Researcher: The surface this binder covers runs along the target's N-terminal helix, across nearby loops and helices, and onto the edge of a strand. The target is a DUF4440 domain-containing protein from Pseudovibrio, and the design is a 92-residue minibinder.

Target sequence: MLEILFSLEKQLLNPAARASAQQLEMMLHEDFIEIGASGRIYDRSQIINELLGSAADYPMRTLKDFRVRGLSGDLVQVFYDIAENGTRRSSIWKLEDSNWRIIFHQGTPTAL

Starting binder sequence: MSKEEELKELVERLKKKYKVVQWFDSKNYELSIQILGPKGVLIWIFLSKDKIIYIDVYILKIYKGKIKDQIEIIKSKKVSLEELIEELEKYL

Predicted complex (target, then binder):
């Protein structure tokens, strides 16, 4: 579980892999919400449109201190840091029909 | 047999032994595949629209139930199918 969720989170952070609408629709839960590091809130359709508009040559991000916390039998929370942009990240993943779908993501700047 | 068909056959064999996270169609790639290997190995295989195979290899540093860091061993190396198999045998 730890390594699978790491792989999925890393995939979402890679713009080249995020360019496919079909892949994003498979990964994002219909109730997905993101709170960005700026405080802006995105729903599923807004985040898919943002990710599809991104340049493909974005560098791969390094996920440090990646860890998981079970919230229920089908809900897992993840935490990690992205050192390259100074943010702390948390996501919630839901297991549905043997597929993990992200339902929540939040980034928080570390420079307070 | 096309490179895509040969790569898909290789992936089906790997799924019998390893956890494979497979992605289809992206802006730059026809196929994107992650393989979770032993001892924290993570392999990412890409097939470009121009039928070029790329590989990334990472070692995940796992400690007390966390992935503390990742070490990049191979970054975006172009490989033939034969070279891909050699790299997989080396790390898996």
């Amino acid at each position: 579980m730890l390594e699978i969720l790491f792989s999925l989170e890393k995939q979402l952070l890679n713009p080249a892999a995020r360019a496919s609408a079909q892949q994003l629709e498979m990964m994002l839960h219909e109730d997905f919400i993101e709170i960005g590091a700026s405080g802006r809130i995105y729903d599923r359709s807004q985040i898919i449109n943002e990710l599809l508009g991104s340049a493909a040559d974005y560098p791969m991000r390094t996920l440090k201190d990646f860890r998981v916390r079970g919230l229920s039998g089908d809900l897992v929370q993840v935490f990690y840091d992205i050192a390259e942009n100074g943010t702390r990240r948390s996501s919630i993943w839901k297991l549905e029909d043997s597929n993990w779908r992200i339902i929540f993501h939040q980034g928080t700047p570390t420079a307070l | 047999m096309s490179k895509e068909e040969e790569l898909k056959e290789l992936v089906e064999r790997l799924k019998k032994k390893y956890k494979v996270v497979q992605w289809f169609d992206s802006k730059n790639y026809e196929l994107s595949i992650q393989i979770l290997g032993p001892k924290g190995v993570l392999i990412w295989i890409f097939l470009s629209k121009d039928k070029i195979i790329y590989i990334d290899v990472y070692i995940l540093k796992i400690y007390k139930g966390k992935i503390k860091d990742q070490i990049e061993i191979i970054k975006s190396k172009k490989v033939s199918l034969e070279e891909l198999i050699e790299e997989l045998e080396k790390y898996l």

How do they meet?

Modeller: Every structure and outcome here is a computed prediction, untested by experiment. The binder lays its sheet over the helix, with its Trp44 against target Lys10, Gln11, Asn14 and Met60. On its fifth strand, Ile67 and Lys68 pair with the target backbone around Asp65 and Phe66.

Researcher: Each mutant is compared with the parent sequence, meaning the best binder so far. What do the swaps D25T, L60F, I67M and K68R do?

Modeller: They are predicted to impair binding greatly. In the parent sequence, Leu60 and Ile67 both rest on target Phe6, Lys68 forms a salt bridge with target Asp65, and Asp25 is peripheral. A bulkier ring and a longer methionine may fit poorly around that phenylalanine, but the mutant has no reliable placement to confirm this.

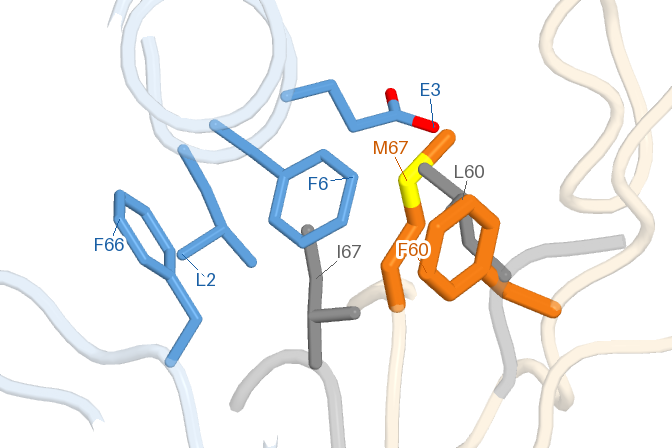
I67M and L60F on the parent's pose near target Leu2, Glu3, Phe6 and Phe66, with old side chains gray, new ones orange and target residues blue. Throughout, dashed lines are the polar contacts of just the one model drawn; the description keeps to bonds found in a majority of the models.

Researcher: What about Q34N, K66I and Q70E?

Modeller: This is a better predicted binder, and it becomes the parent sequence. Binder Glu70 turns a hydrogen bond with target Lys10 into a salt bridge and also bonds to the target's Leu63 backbone. Binder Ile66 lies against target Asp65 and Arg67, removing a positive charge beside that arginine. The shorter binder Asn34 keeps a hydrogen bond to target Ser7 but loses Gln11. Better charge matching plausibly explains the gain.

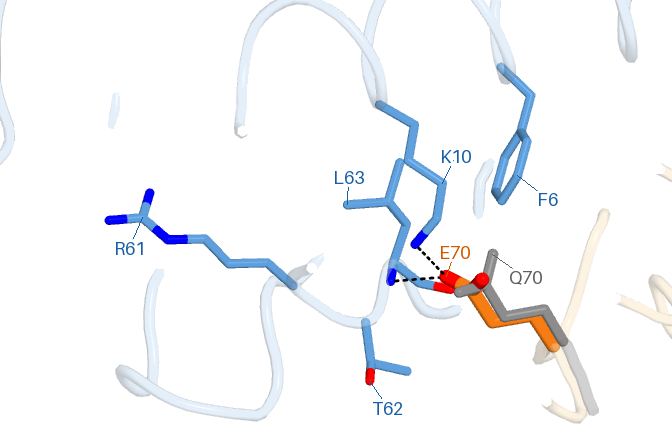
Q70E beside target Phe6, Lys10, Thr62 and Leu63.

Researcher: And V20N, Q22F, S32V and Y58F?

Modeller: Together they are predicted to improve binding, and all are carried forward. Binder Asn20 reaches target Ile4, while binder Phe58 leans on target Lys10 as the tyrosine did. The binder's Phe22 only grazes the target, and its Val32 makes no lasting contact. Its unchanged Phe24 gains packing against target Gln11, Ala19 and Gln23 as its Trp23 gives up contacts, so the benefit may come from the first strand resettling.

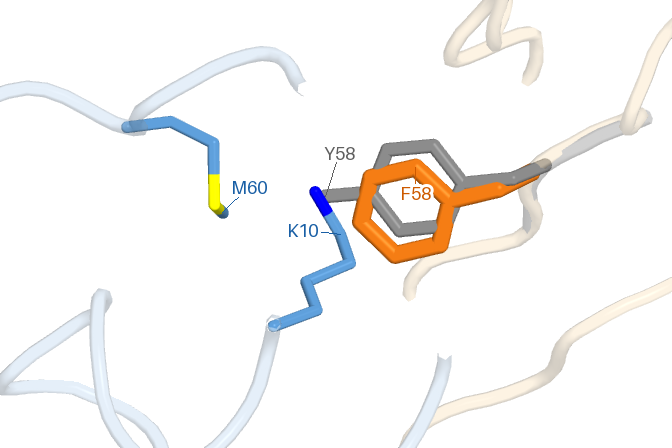
Y58F beside target Lys10 and Met60.

Researcher: How do V32T, F58Y and I66K fare?

Modeller: They give a far poorer predicted binder. Binder Lys66 again puts a positive charge near target Arg67, and binder Tyr58 leaves target Lys10 and merely brushes Met60. Binder Thr32 picks up target Ala16. Repulsion and lost packing could both contribute.

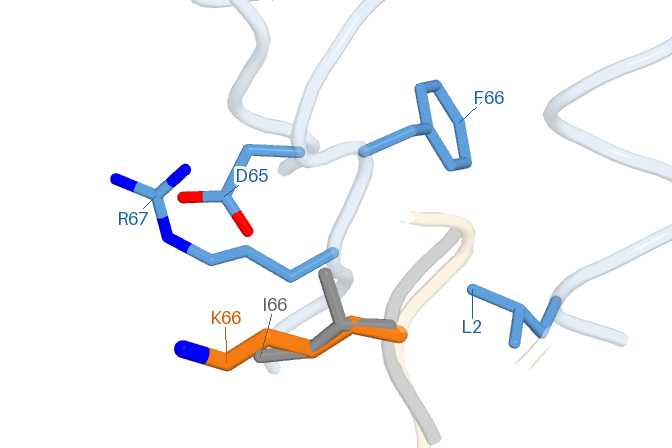
I66K near target Asp65, Phe66 and Arg67.

Researcher: What happens with N34T, G40K, W44L and K68E?

Modeller: Predicted binding is severely impaired, with no dependable bound arrangement. The parent's Trp44, on the third strand, spans target Lys10, Asn14, Ala17 and Met60, probably more than leucine can cover. Binder Glu68 would put an acid where lysine paired with target Asp65. The parent's Asn34 and Gly40 make only faint contact.

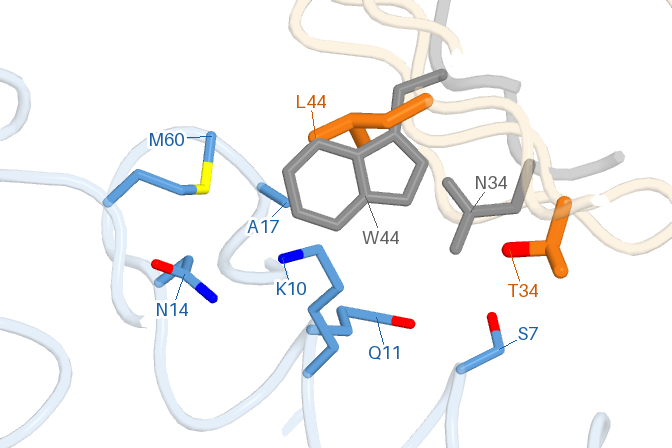
W44L and N34T on the parent's pose, near target Ser7, Lys10, Gln11, Asn14 and Met60.

Researcher: What about I67Y, K68I and E70D?

Modeller: These fifth-strand swaps are predicted to impair binding greatly, and the mutant's position is uncertain. The parent's Ile67 nestles among target Leu2, Glu3, Phe6 and Phe66, where tyrosine may be too large. Binder Ile68 cannot form the salt bridge to target Asp65, and the shorter binder Asp70 may struggle to reach both target Lys10 and Leu63.

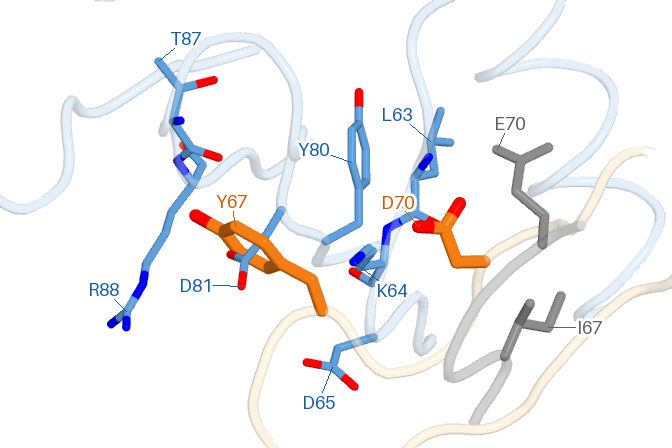
I67Y and E70D on the parent's pose, with target residues including Leu63, Lys64, Asp65 and Tyr80.

Researcher: And F46W, F58Q and I67F?

Modeller: That mutant is a much poorer predicted binder and cannot be placed with confidence. In the parent sequence, Phe46 covers target Ala16 and Ala17, Phe58 meets target Lys10, and Ile67 sits by target Phe6 and Phe66. Larger rings at binder positions 46 and 67 might crowd these patches, while glutamine removes an aromatic face.

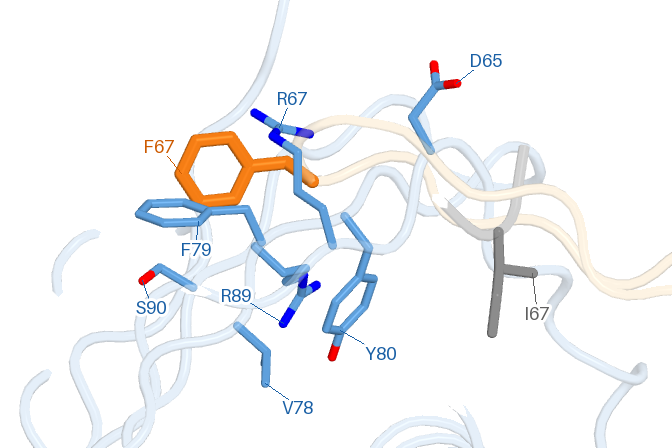
I67F on the parent's pose, with target residues including Asp65, Arg67, Val78 and Tyr80.

Researcher: What does S26Y do alone?

Modeller: It is predicted to impair binding. The binder's loop serine skims target Arg18, Ala19 and Ser20, whereas tyrosine lies against target Gln23 and Met26. Elsewhere, binder Leu42 trades target Lys10 for Ser7. Accommodating the ring may shift the sheet, though the contacts do not clearly explain the loss.

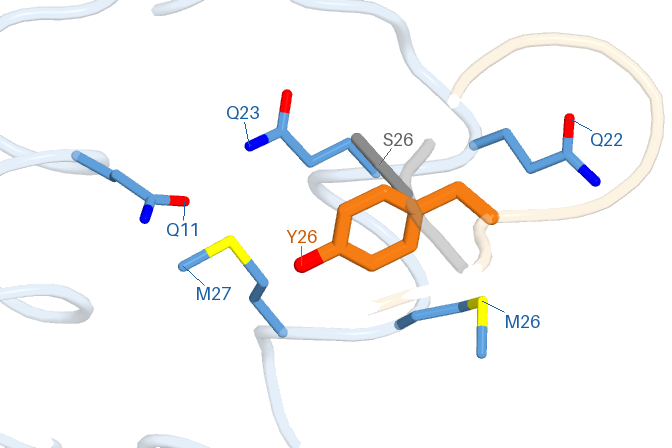
S26Y, with the old binder laid onto the new pose, near target Gln23, Met26 and Met27.

Researcher: And I67P?

Modeller: This single swap is predicted to impair binding severely, leaving no trustworthy pose. Binder Ile67 both fills the patch by target Leu2, Phe6 and Phe66 and pairs with the target backbone at Asp65 and Phe66. Proline lacks an amide hydrogen and distorts strands, so it probably disrupts pairing and packing together.

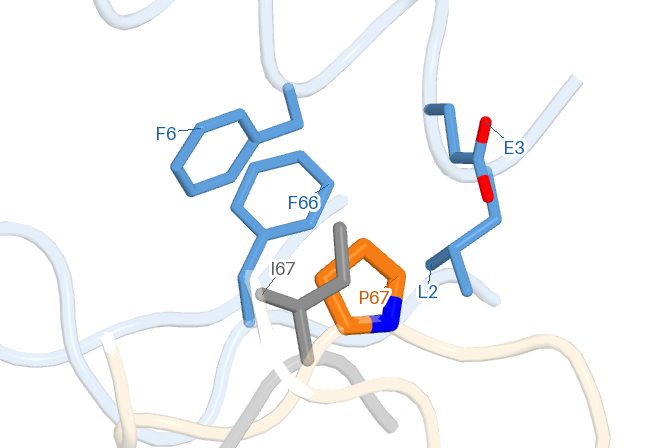
I67P on the parent's pose, near target Leu2, Glu3, Phe6 and Phe66.

Researcher: How does N28D compare?

Modeller: Predicted binding is essentially unchanged, and the parent sequence stays. The binder's loop asparagine hydrogen-bonds to the backbone of target Pro15 and touches Ala56. Aspartate keeps only the alanine contact, suggesting that this hydrogen bond adds little.

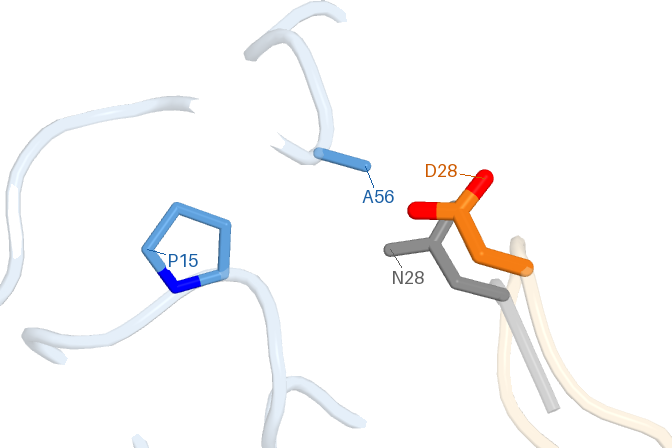
N28D beside target Pro15 and Ala56.

Researcher: What about F58E, I66M and E70L?

Modeller: The result is a far poorer predicted binder with no clear docking position. The parent's Phe58 and Glu70 both engage target Lys10, so the swaps remove an aromatic contact and an existing salt bridge there. Binder Met66 remains nonpolar where isoleucine touched target Asp65 and Arg67, but its effect cannot be separated.

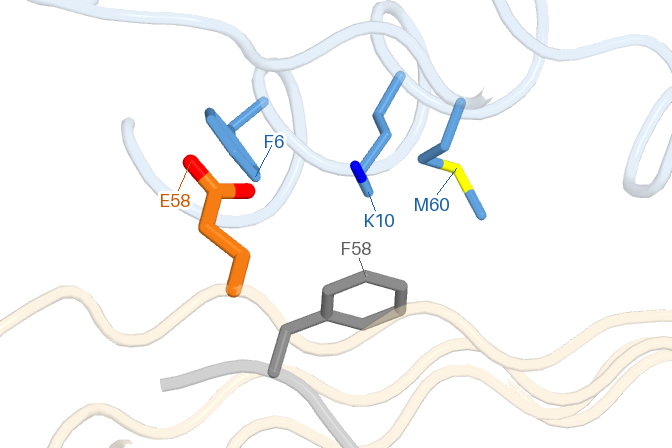
F58E on the parent's pose, near target Phe6, Lys10 and Met60.

Researcher: And E70I by itself?

Modeller: It is predicted to impair binding greatly, and no convincing complex emerges. Isoleucine can neither pair with target Lys10 nor reproduce the glutamate's hydrogen bond to the target's Leu63 backbone. Although target Phe6 is close by, this site appears to need a polar tip.

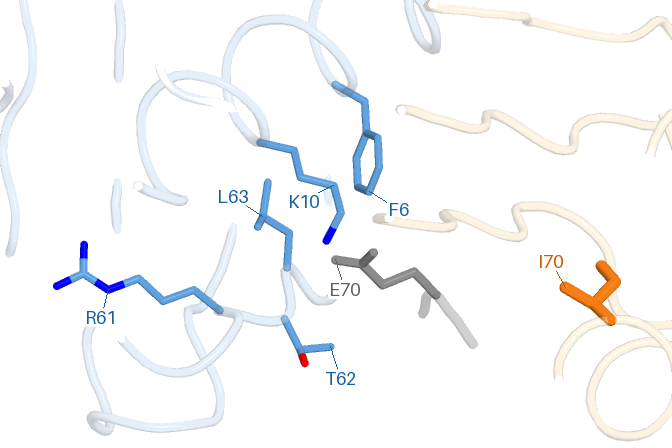
E70I on the parent's pose, near target Phe6, Lys10, Thr62 and Leu63.

Researcher: What comes of Y29V, W44Q and G65V?

Modeller: They make a much poorer predicted binder, whose placement is unresolved. In the parent's loops, Tyr29 rests on target Ala16 and Gly65 grazes target Leu2. Valine might strain the glycine's loop, and glutamine lacks the broad ring that binder Trp44 lays against target Lys10, Asn14 and Met60. Both mutants replacing that tryptophan fare badly, though neither isolates it.

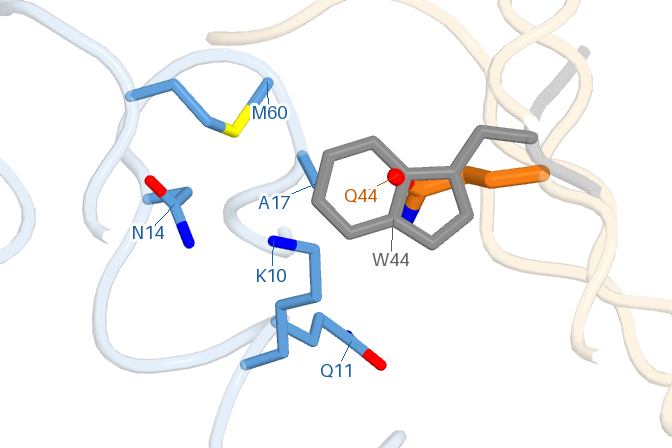
W44Q on the parent's pose, near target Lys10, Asn14, Ala17 and Met60.

Researcher: What does L42E do?

Modeller: It is predicted to improve binding and joins the parent sequence. On the binder's third strand, leucine simply rested against target Lys10. Glutamate forms a salt bridge with that lysine and also contacts target Phe6. Binder Phe58 moves from target Lys10 to Thr62, binder Phe22 gains target Ser7, and some packing on target Ile4 is lost. The lysine seems to welcome another acid alongside binder Glu70.

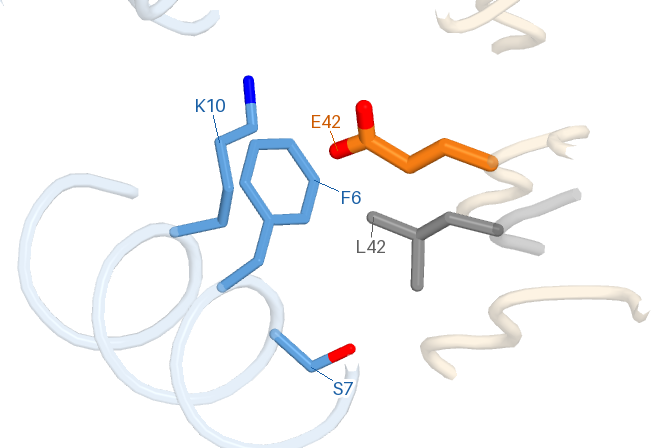
L42E beside target Phe6, Ser7 and Lys10.

Researcher: How about F22N, S26D, L36Y and K68M?

Modeller: Predicted binding is greatly impaired. Binder Asn22 loses the ring's packing on target Ser7 and Gln11, and binder Asp26 only skirts the region where serine met target Ala19. Binder Met68 retains backbone pairing with target Asp65 but loses the salt bridge. Binder Tyr36 extends beyond target Glu3 to Phe6 and Ser7, perhaps displacing binder Glu42, which loses its contact with that phenylalanine.

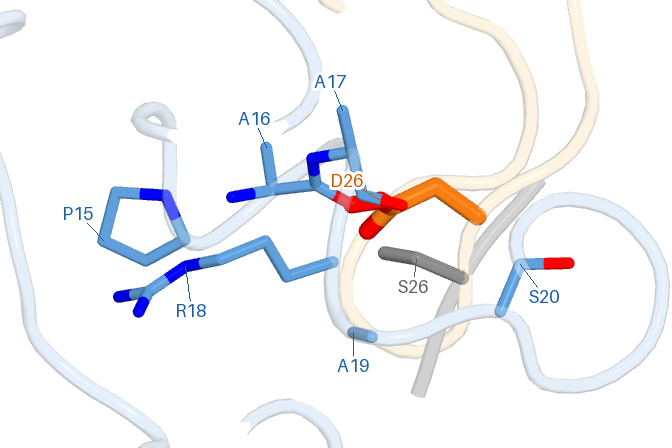
S26D beside the target stretch from Pro15 to Ser20.

Researcher: And S26T, I67M and E70L?

Modeller: This is a far poorer predicted binder, without a credible bound orientation. Binder Leu70 cannot make the glutamate's polar contacts with target Lys10 and Leu63, which could suffice, judging by E70I. The other swaps may disturb the packing of binder Ser26 on target Ala19 and of binder Ile67 on target Leu2, Phe6 and Phe66.

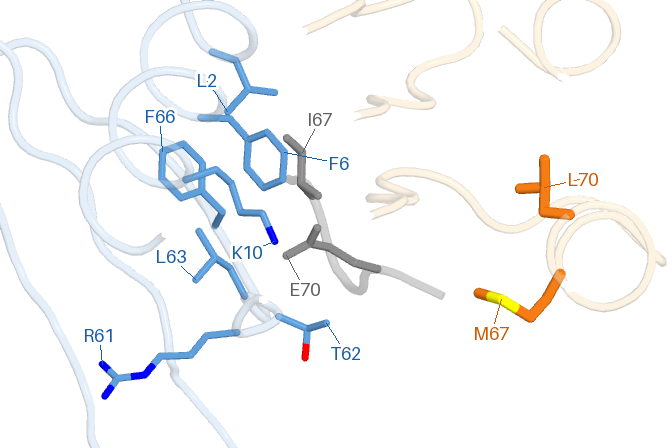
I67M and E70L on the parent's pose, near target Leu2, Phe6, Lys10, Leu63 and Phe66.

Researcher: What about F24S, S26Y and K68Y?

Modeller: These swaps are predicted to impair binding sharply. Binder Phe24 spanned target Gln11, Ala17 and Gln23, whereas the small serine meets only Ala19. Binder Tyr68 loses both the salt bridge and backbone pairing with target Asp65. Binder Tyr26 finds target Pro15, Ala16 and the Ser54 backbone, apparently without compensating.

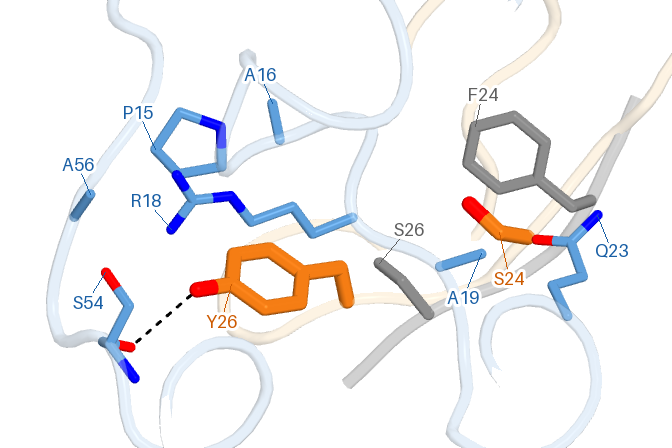
S26Y and F24S near target Pro15, Ala16, Ala19, Gln23 and Ser54.

Researcher: How do N20V, F46R and I67D fare?

Modeller: They yield a much poorer predicted binder with no settled pose. Valine cannot make binder Asn20's side-chain hydrogen bond to target Glu3. The other swaps put charges on largely nonpolar patches, which is probably costly: binder Phe46 covered target Ala16 and Met60, and binder Ile67 covered target Leu2, Phe6 and Phe66.

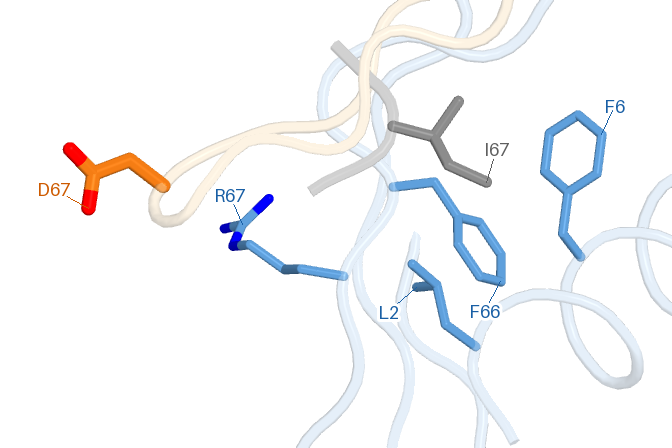
I67D on the parent's pose, near target Leu2, Phe6, Phe66 and Arg67.

Researcher: And E70Q?

Modeller: It is predicted to impair binding. Binder Gln70 keeps the packing on target Phe6 and Thr62 and the bond to the Leu63 backbone, but the salt bridge with target Lys10 becomes a hydrogen bond. With shape nearly preserved, the charge itself seems to help. The retained polar contacts may explain why the loss is smaller than with isoleucine.

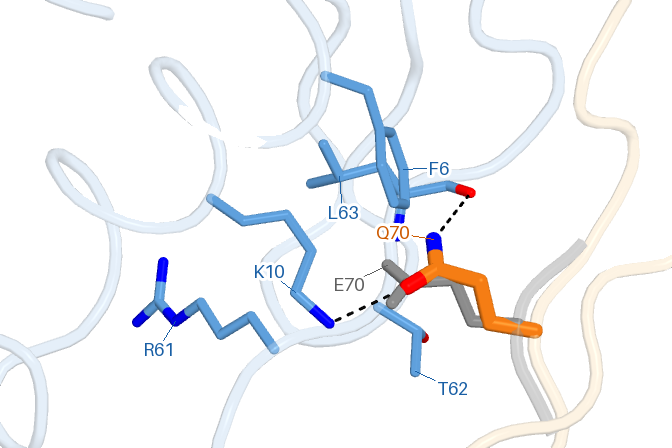
E70Q beside target Phe6, Lys10, Thr62 and Leu63.

Researcher: Which design is best overall?

Modeller: The one carrying V20N, Q22F, S32V, Q34N, L42E, Y58F, K66I and Q70E. It is a far better predicted binder than the start, with a confidently modelled interface.

Final binder sequence: MSKEEELKELVERLKKKYKNVFWFDSKNYELVINILGPKGVEIWIFLSKDKIIYIDVFILKIYKGIIKDEIEIIKSKKVSLEELIEELEKYL

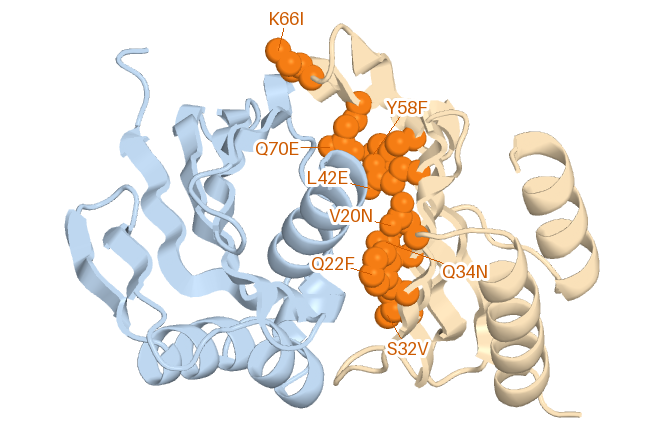
The final complex, with the target pale blue, the binder pale orange and side chains that differ from the start as orange spheres.

Researcher: So what does this target want from a binder?

Modeller: The predictions most clearly favor glutamates at binder positions 42 and 70, both paired with target Lys10 and each supported by a single swap. They also favor an intact fifth strand along target Asp65 and Phe66, with binder Ile67 filling the nonpolar patch by target Leu2 and Phe6.

Less certainly, since these swaps come in groups, they favor binder Lys68 opposite target Asp65, an uncharged binder Ile66 beside target Arg67, and aromatic faces at binder Phe22, Phe24, Trp44, Phe46 and Phe58 over the helix and its surroundings.

On the binder, they disfavor proline at 67, a nonpolar or neutral residue at 70 and tyrosine at 26. Rings or a negative charge at 67, lysine at 66 and smaller side chains at 24 or 44 are probably also best avoided.